# Shaping a minibinder against a DUF6998 protein

The target is a DUF6998 domain-containing protein, and the sequence used here may be a single domain of it.

Target sequence: MQKEQVVLQLPEVVNQLWTAQQALAKHYAQTQLKFTLDGRLVGDIAEALAFEYFDLVPPRKRTGGVDALTKSGKTVQVKASGLCNSGPAFTPGKGFSEYLLFFQIDFRVGRAKVLYNGPEAPIRALLPAEWKGTKVVPLQALHALAMKVAYSDALPFKGTQC

The binder is a helical miniprotein of 66 residues.

Starting design: GPDVDYMSTDELMAALSQLLEDPNAGLTPEDQQFGEYLEDKNERDERLSSAEYRRLRELLRRKLGQ

The two are predicted to dock like this:
């Protein structure tokens, strides 16, 4: 049970947003304008899914690396990839949390997969001690660590899997 | 290649950092300077403007073959 990936259906309003953006781009296709949504959309949707499906709350004050709190006050970083299918990315100056939730969001099929749910520190340990810029933990390494997360070390899922 | 239009800010910045470190990326001096400016801005956790996102995506599309 704890070894299988959680798959969520995106809320209908997200599917409607995706469809509207596609229709807008098609309506004005001759202009060659892309009407691309801001890169933050993927991250914001992932945070909303985290609040809804993992019973998390936003922090009172935003601090680097803390996107959510459990009800007991444990810190959670929420990250997502869109259709690029990349692993989680880290930037040294942005801080860290006790837990990482990592989503893969696919707007074309209206679904999100939870690719990692567990302690963040083992994931960060795959990166150099110091670096400049932003670095990605490869998906293969992420999956290997995800399979080692004990049920008691994962945030409880509060929904129905697809 | 990955669809830049659906990348999060973290994914965009990771792709940018890889290009800035790649001696074979063929970045112009202007693109190098812009990329370094964005990297510094992101390190300070400052929000990118819509124009900065657009230019970043255009750069990545060219270099990732989209």
């Amino acid at each position: 049970m704890q070894k299988e990936q959680v798959v969520l259906q995106l809320p209908e309003v997200v599917n409607q947003l995706w469809t509207a953006q596609q229709a807008l781009a098609k309506h004005y296709a001759q202009t060659q304008l892309k009407f691309t949504l801001d890169g933050r959309l993927v991250g914001d949707i992932a945070e909303a899914l985290a609040f809804e499906y993992f019973d998390l709350v936003p922090p009172r004050k935003r601090t680097g690396g803390v996107d959510a709190l459990t009800k007991s006050g444990k810190t959670v970083q929420v990250k997502a990839s869109g259709l690029c299918n990349s692993g989680p990315a880290f930037t040294p100056g942005k801080g860290f949390s006790e837990y990482l939730l990592f989503f893969q969001i696919d707007f074309r099929v209206g679904r999100a997969k939870v690719l990692y749910n567990g302690p963040e520190a083992p994931i960060r340990a795959l990166l150099p001690a110091e670096w400049k810029g932003t670095k990605v933990v490869p998906l293969q390494a992420l999956h290997a660590l995800a399979m080692k997360v004990a049920y008691s070390d994962a945030l409880p899922f509060k929904g129905t899997q697809c | 290649g990955p669809d830049v239009d659906y990348m999060s800010t973290d994914e965009l910045m990771a792709a940018l950092s890889q290009l800035l470190e790649d001696p074979n990326a063929g970045l112009t001096p202007e693109d190098q300077q812009f990329g370094e400016y964005l990297e510094d801005k992101n390190e300070r956790d400052e929000r990118l403007s819509s124009a900065e996102y657009r230019r970043l995506r255009e750069l990545l599309r060219r270099k990732l073959g989209q």

The site on the target includes a strand and loop running from K79 to S86, a stretch around D38 and R40, and loops carrying T91 to K94 and K132 to V136. It offers many positive side chains, along with small residues whose backbones are open to hydrogen bonding.

Every structure below is predicted, and every effect on binding is a computed judgment of that predicted interface, not a measurement. Each trial makes one or more replacements in the best design so far, called the reference.

## The start of helix 1 and the loop after helix 2

Trial 1 concerns L12Q with R47D, and the predicted direction of binding is upward. Binder L12 has no stable partner, whereas Q12 hydrogen bonds to target D38. Binder R47 lies against target R40, positive beside positive, and D47 turns that encounter into a salt bridge. Binder T9 also gains a hydrogen bond to the backbone of R40. Relief of repulsion is a plausible contributor, but the replacements cannot be credited separately. Both enter the reference.

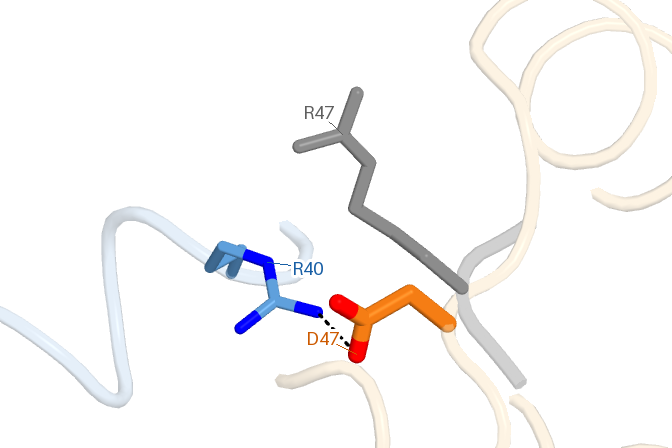
R47D beside target R40, with the old side chain in gray, the new one in orange and the target in blue. Dashes in these pictures mark polar contacts in a single prediction; the text goes by what most predictions agree on, which may be fewer bonds.

In trial 2, the D10K variant, predicted recognition of the target is far poorer than in the reference. Binder D10 forms a salt bridge with target K79; with lysine there, the binder cannot be placed reliably. The likely reason is that an attraction has become a repulsion. The reference keeps D10.

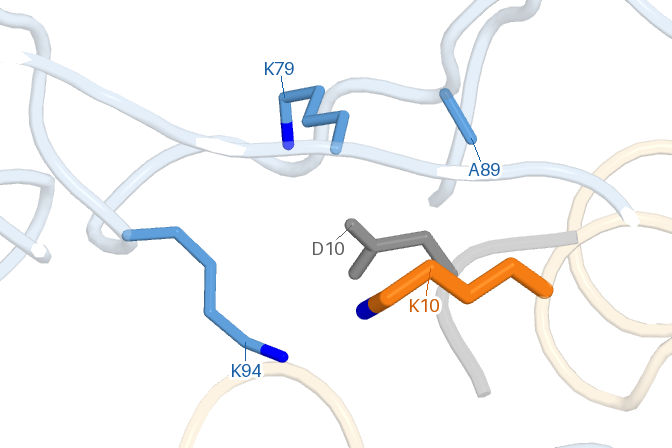
D10K with target K79, A89 and K94.

When E11P and E39P are applied in trial 3, binding is expected to weaken greatly. Binder E11 hydrogen bonds to target S81 and the backbone of G82, while binder E39 rests against target K132 and G133. The variant has no dependable bound position and is dropped. Proline lacks a backbone amide hydrogen and may disturb either helix, besides removing the glutamate contacts.

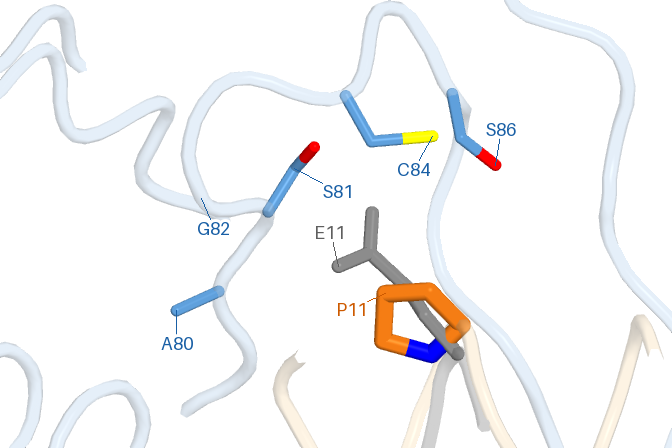
E11P laid onto the reference pose, near target S81, G82 and S86.

## Helix 2 and the target's K132 loop

Trial 4 tests E39Y, and computed binding moves sharply downward. The tyrosine lies against target T91 and G133 and hydrogen bonds to the G133 backbone. However, salt bridges from binder E21 to target K135 and from binder D40 to target K132 disappear, as does the hydrogen bond from binder N42 to target T91. The bulky ring seems to win its contacts at its neighbours' expense. E39 stays.

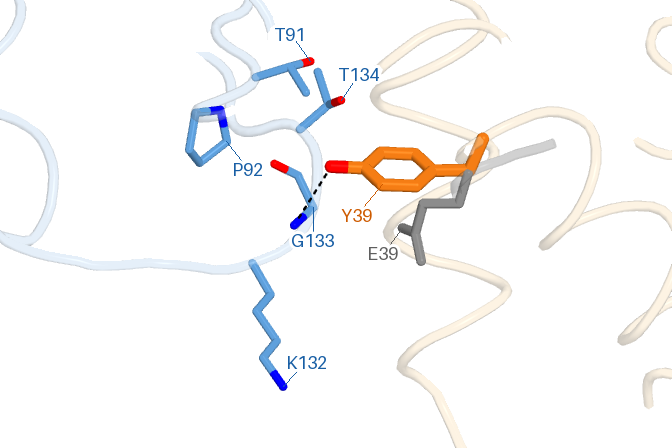
E39Y with target T91, K132 and G133.

In trial 5, the variant with E11Y and D40H is predicted to recognize the target far less well, and it is set aside. Binder Y11 leaves target S81 and G82 for S86, G87 and V136, while binder H40 loses the salt bridge to target K132. The whole binder shifts. Either a ring too large for its place or the missing charge could be responsible.

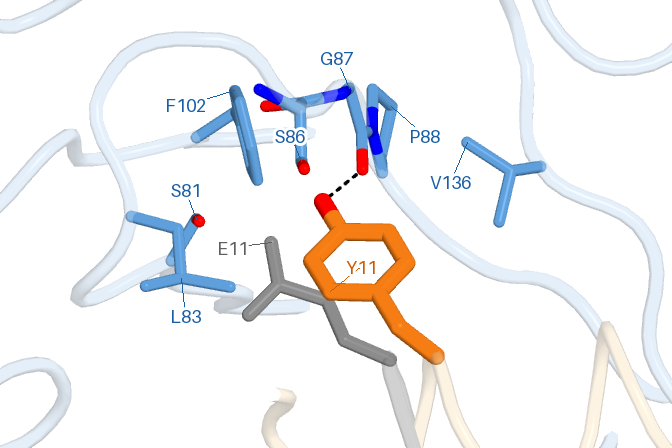
E11Y with target S81, S86, G87 and V136.

## The N-terminal loop and helix 1

When trial 6 applies Y6I and A14S, the modelled interaction weakens. Binder I6 keeps the tyrosine's contacts with target W18 and G82 but exchanges F107 for L83. Binder S14 touches target T134 as alanine does. Hydrogen bonds from binder T9 and E43 to the target backbone vanish. A lost aromatic contact or serine's lower helix propensity might explain the decline, and neither replacement is kept.

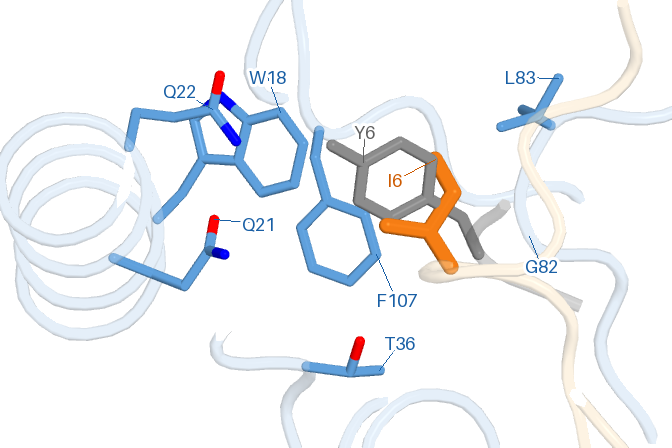
Y6I with target W18, G82, L83 and F107.

Trial 7 introduces S8N, with no clear direction in predicted binding. Like serine, asparagine hydrogen bonds to the backbone of target A80, though it gives up the contact with target V42, and nearby contacts rearrange. Keeping that hydrogen bond may be enough here. A tie leaves the reference unchanged.

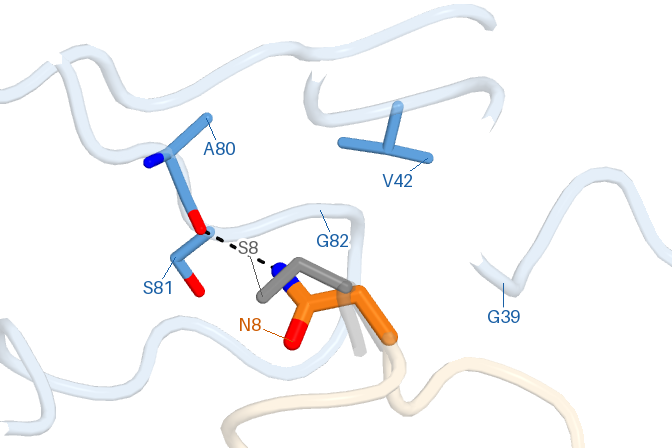
S8N with target V42, A80 and S81.

In trial 8, the E11D variant, predicted recognition improves on the reference. Aspartate keeps the hydrogen bonds to target S81 and the G82 backbone and adds contact with L83. Elsewhere, binder D10 meets target A89 and binder E43 forms a salt bridge with target K132, although binder T9 and E43 lose hydrogen bonds to the target backbone. The same charge on a side chain one carbon shorter probably fits this shallow spot more snugly. D11 is carried forward.

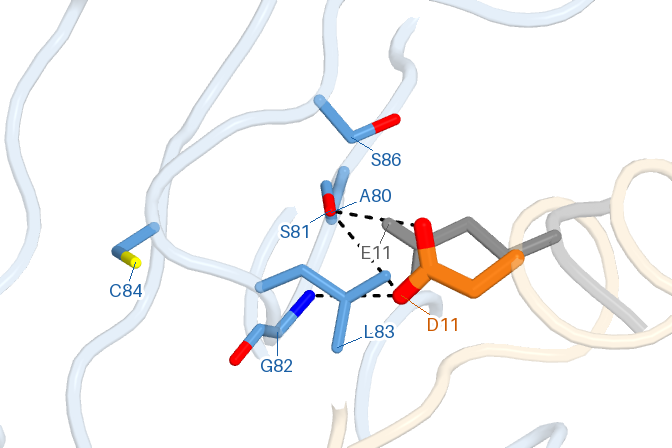
E11D with target S81, G82 and L83.

When Q12N and S17F are applied in trial 9, binding is expected to fall steeply. In this reference, binder Q12 only grazes target G39, while binder S17 sits against target T134 and hydrogen bonds to its backbone. The variant yields no trustworthy arrangement of the complex and is discarded. A phenylalanine side chain cannot make that bond and may not fit, though a contribution from Q12N cannot be excluded.

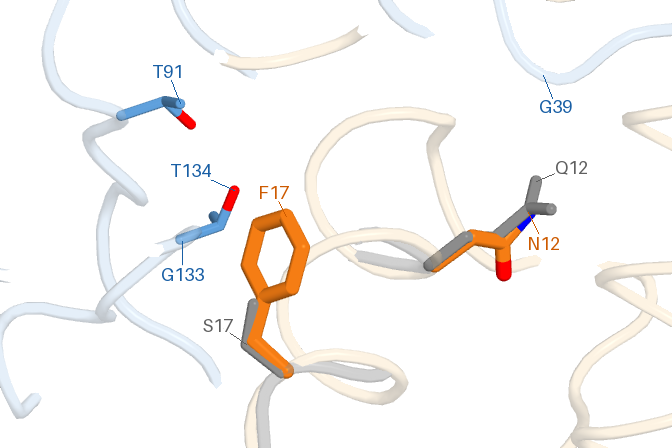
S17F and Q12N laid onto the reference pose, near target G39, G133 and T134.

## Charged positions at the centre and rim

Trial 10 pairs D11Q with E43R, and the predicted direction is downward. Binder Q11 still hydrogen bonds to target S81, but trades G82 and L83 for the backbone of S86. Binder R43 puts a positive charge beside target K132, where glutamate forms a salt bridge. Repulsion and a poorer fit at position 11 are both reasonable explanations. The reference stands.

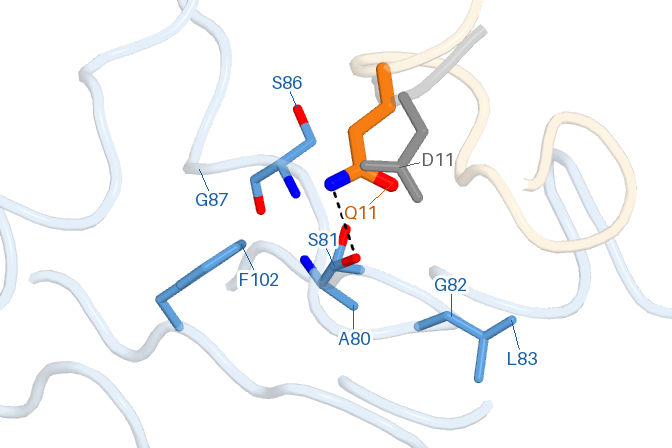
D11Q with target S81, G82, L83 and S86.

In trial 11, the variant with D31E and S50D shows better computed recognition than the reference. Binder position 31 has no lasting target contact with either side chain. Binder S50 just brushes target D38, and D50 has no stable partner. The contacts do not explain the gain, though extra negative charge might suit this positive site. Both replacements join the reference.

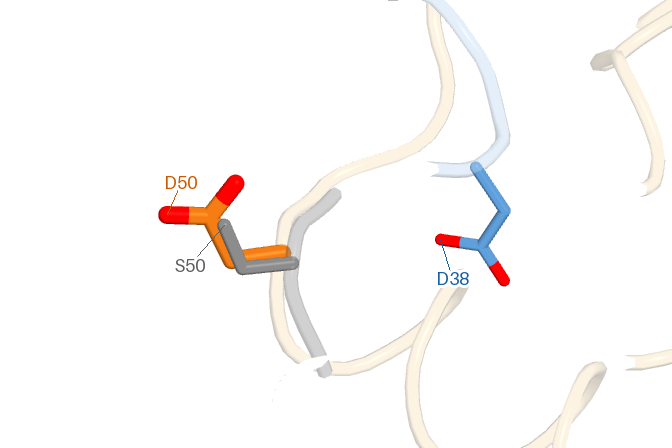
S50D with target D38.

When trial 12 applies D5R and D10A, the hold on the target is predicted to weaken. Binder R5 stays against target T36 and adds a hydrogen bond to target Q22. Binder A10 loses the salt bridge to target K79 and scarcely reaches the surface. That loss is the likelier cause given trial 2, although this pair does not isolate it. Neither replacement is retained.

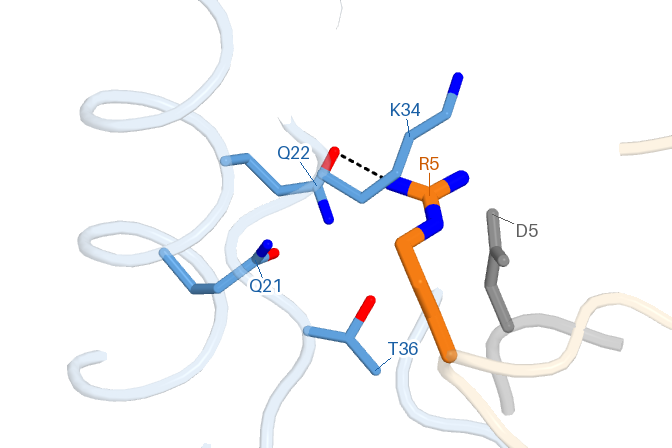
D5R with target Q22, K34 and T36.

## The end of helix 2

Trial 13 makes E43M, and predicted binding stays about level. In the current reference, binder E43 touches target T91 and hydrogen bonds to the G133 backbone. Methionine loses that bond but spreads across target T91, P92, K132 and G133. Broader packing appears to offset the lost polar contact, and the reference keeps glutamate.

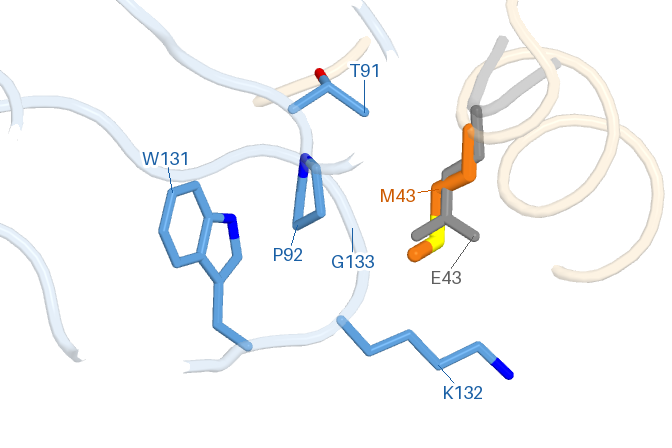
E43M with target T91, P92, K132 and G133.

In trial 14, the E43D variant, modelled recognition roughly equals that of the reference. The shorter acid retains the hydrogen bond to the backbone of target G133 but no longer reaches T91, suggesting that this contact is dispensable. The shortening favored at binder position 11 brings no evident benefit here and is not adopted.

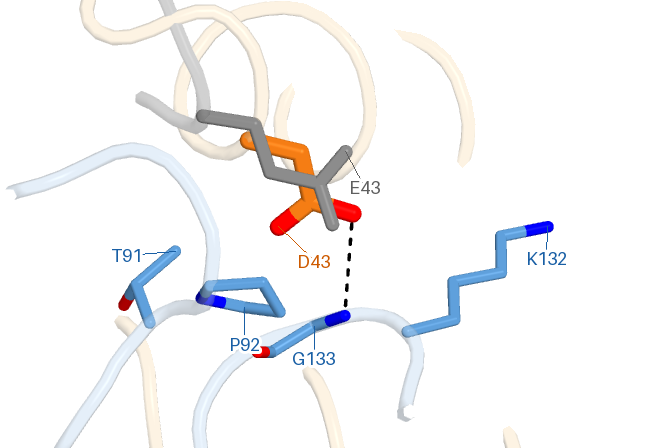
E43D with target T91, K132 and G133.

## Partners of the target's lysines and arginines

When M7H and D10N are applied in trial 15, binding is predicted to weaken greatly. Binder H7 still touches target L83 but loses the main-chain hydrogen bond with target G39. Binder N10 remains against target A89 without the salt bridge to K79. Asparagine is close to aspartate in size, which points to charge as the requirement at position 10, though M7H may share the blame. The reference is unchanged.

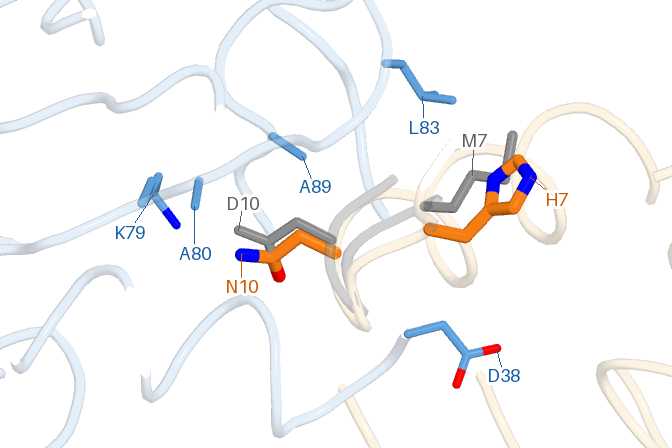
D10N and M7H with target K79, L83 and A89.

Trial 16 combines E39T with N42D, and computed binding shows no clear shift. Binder T39 keeps contact with target K132 but leaves G133. Binder N42 hydrogen bonds to target T91, K94 and T134; D42 keeps the T91 bond and forms a salt bridge with K94. Binder D47 also pairs with target R62. The new charge pairs may balance the losses, and the variant is not taken forward.

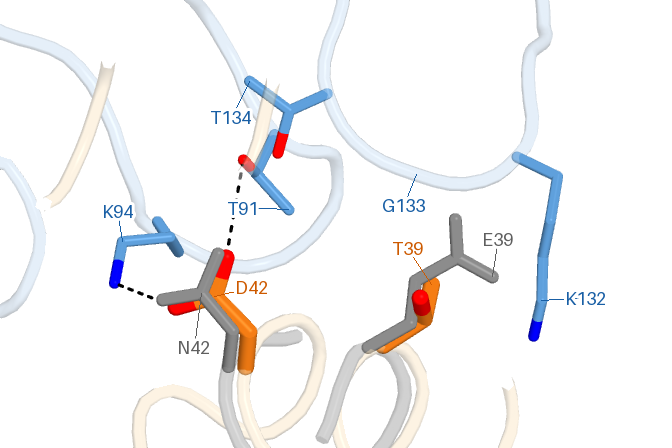
N42D and E39T with target T91, K94, K132 and T134.

In trial 17, the D3N variant is expected to recognize the target about as well as the reference. Binder D3 forms a salt bridge with target R108, whereas N3 merely skims target L83. A charge pair near a presumably flexible chain end may be worth little. The reference retains D3.

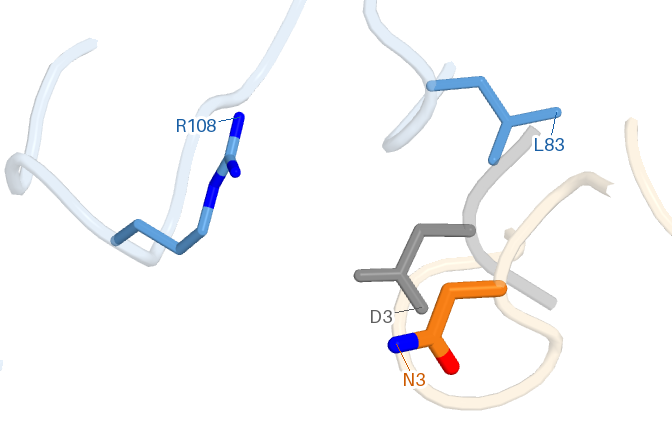
D3N with target L83 and R108.

When trial 18 applies E43I and Y53E, predicted binding persists largely unchanged. Binder I43 leans on target K132 in place of T91 and G133. Binder Y53 lies against target R40, but E53 hardly reaches it, so an opposite charge does not guarantee a salt bridge. Both positions seem tolerant, unless their effects cancel. The reference stays as it is.

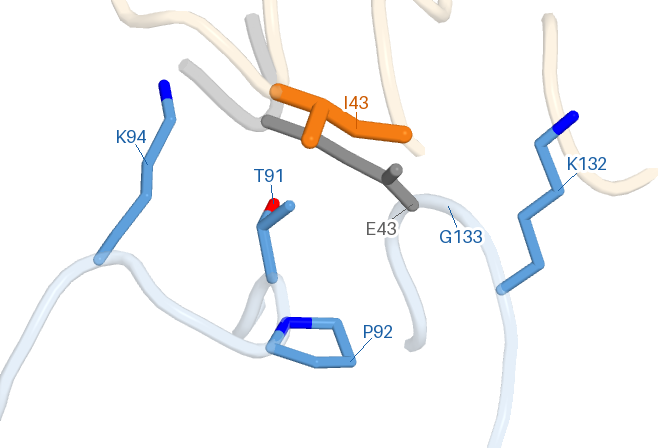
E43I with target T91, K132 and G133.

## What the target wants from a binder

The best design overall is the reference from trial 11. It carries E11D, L12Q, D31E, R47D and S50D, and is predicted to bind far better than the starting design, with a confidently modelled interface.

Final sequence: GPDVDYMSTDDQMAALSQLLEDPNAGLTPEEQQFGEYLEDKNERDEDLSDAEYRRLRELLRRKLGQ

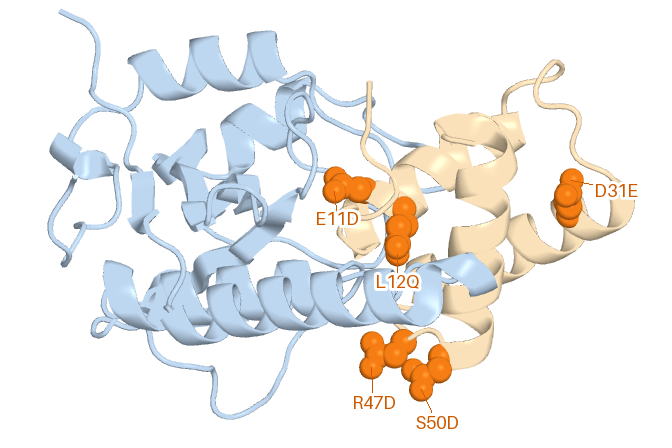
The whole final complex, with the target in pale blue, the binder in pale orange and side chains that differ from the start as orange spheres.

The predictions favor short acids at the start of helix 1: binder D10 opposite target K79, and binder D11 against target S81, G82 and L83. Small polar side chains at binder positions 8 and 17 reach the target backbone at A80 and T134. Binder Y6 and M7 supply packing, and Q12 bonds to target D38, though evidence for these residues and for S17 comes only from paired replacements.

Along helix 2, the favored design sets binder D40 against target K132 and a short polar or acidic residue at binder position 42 near target T91 and K94. Binder position 43 tolerates acidic or hydrophobic side chains, and position 3 can do without its charge. Acids at binder positions 47 and 50 accompany predicted gains, although neither holds a steady target contact in the final complex.

The predictions disfavor variants that remove the charge at binder position 10, place positive residues beside target K79, K132 or R40, put prolines in the contacting helices, or bring large rings to binder positions 11, 17 or 39. Overall, they favor a compact, acidic surface that complements the target's positive side chains and hydrogen bonds to its exposed backbone.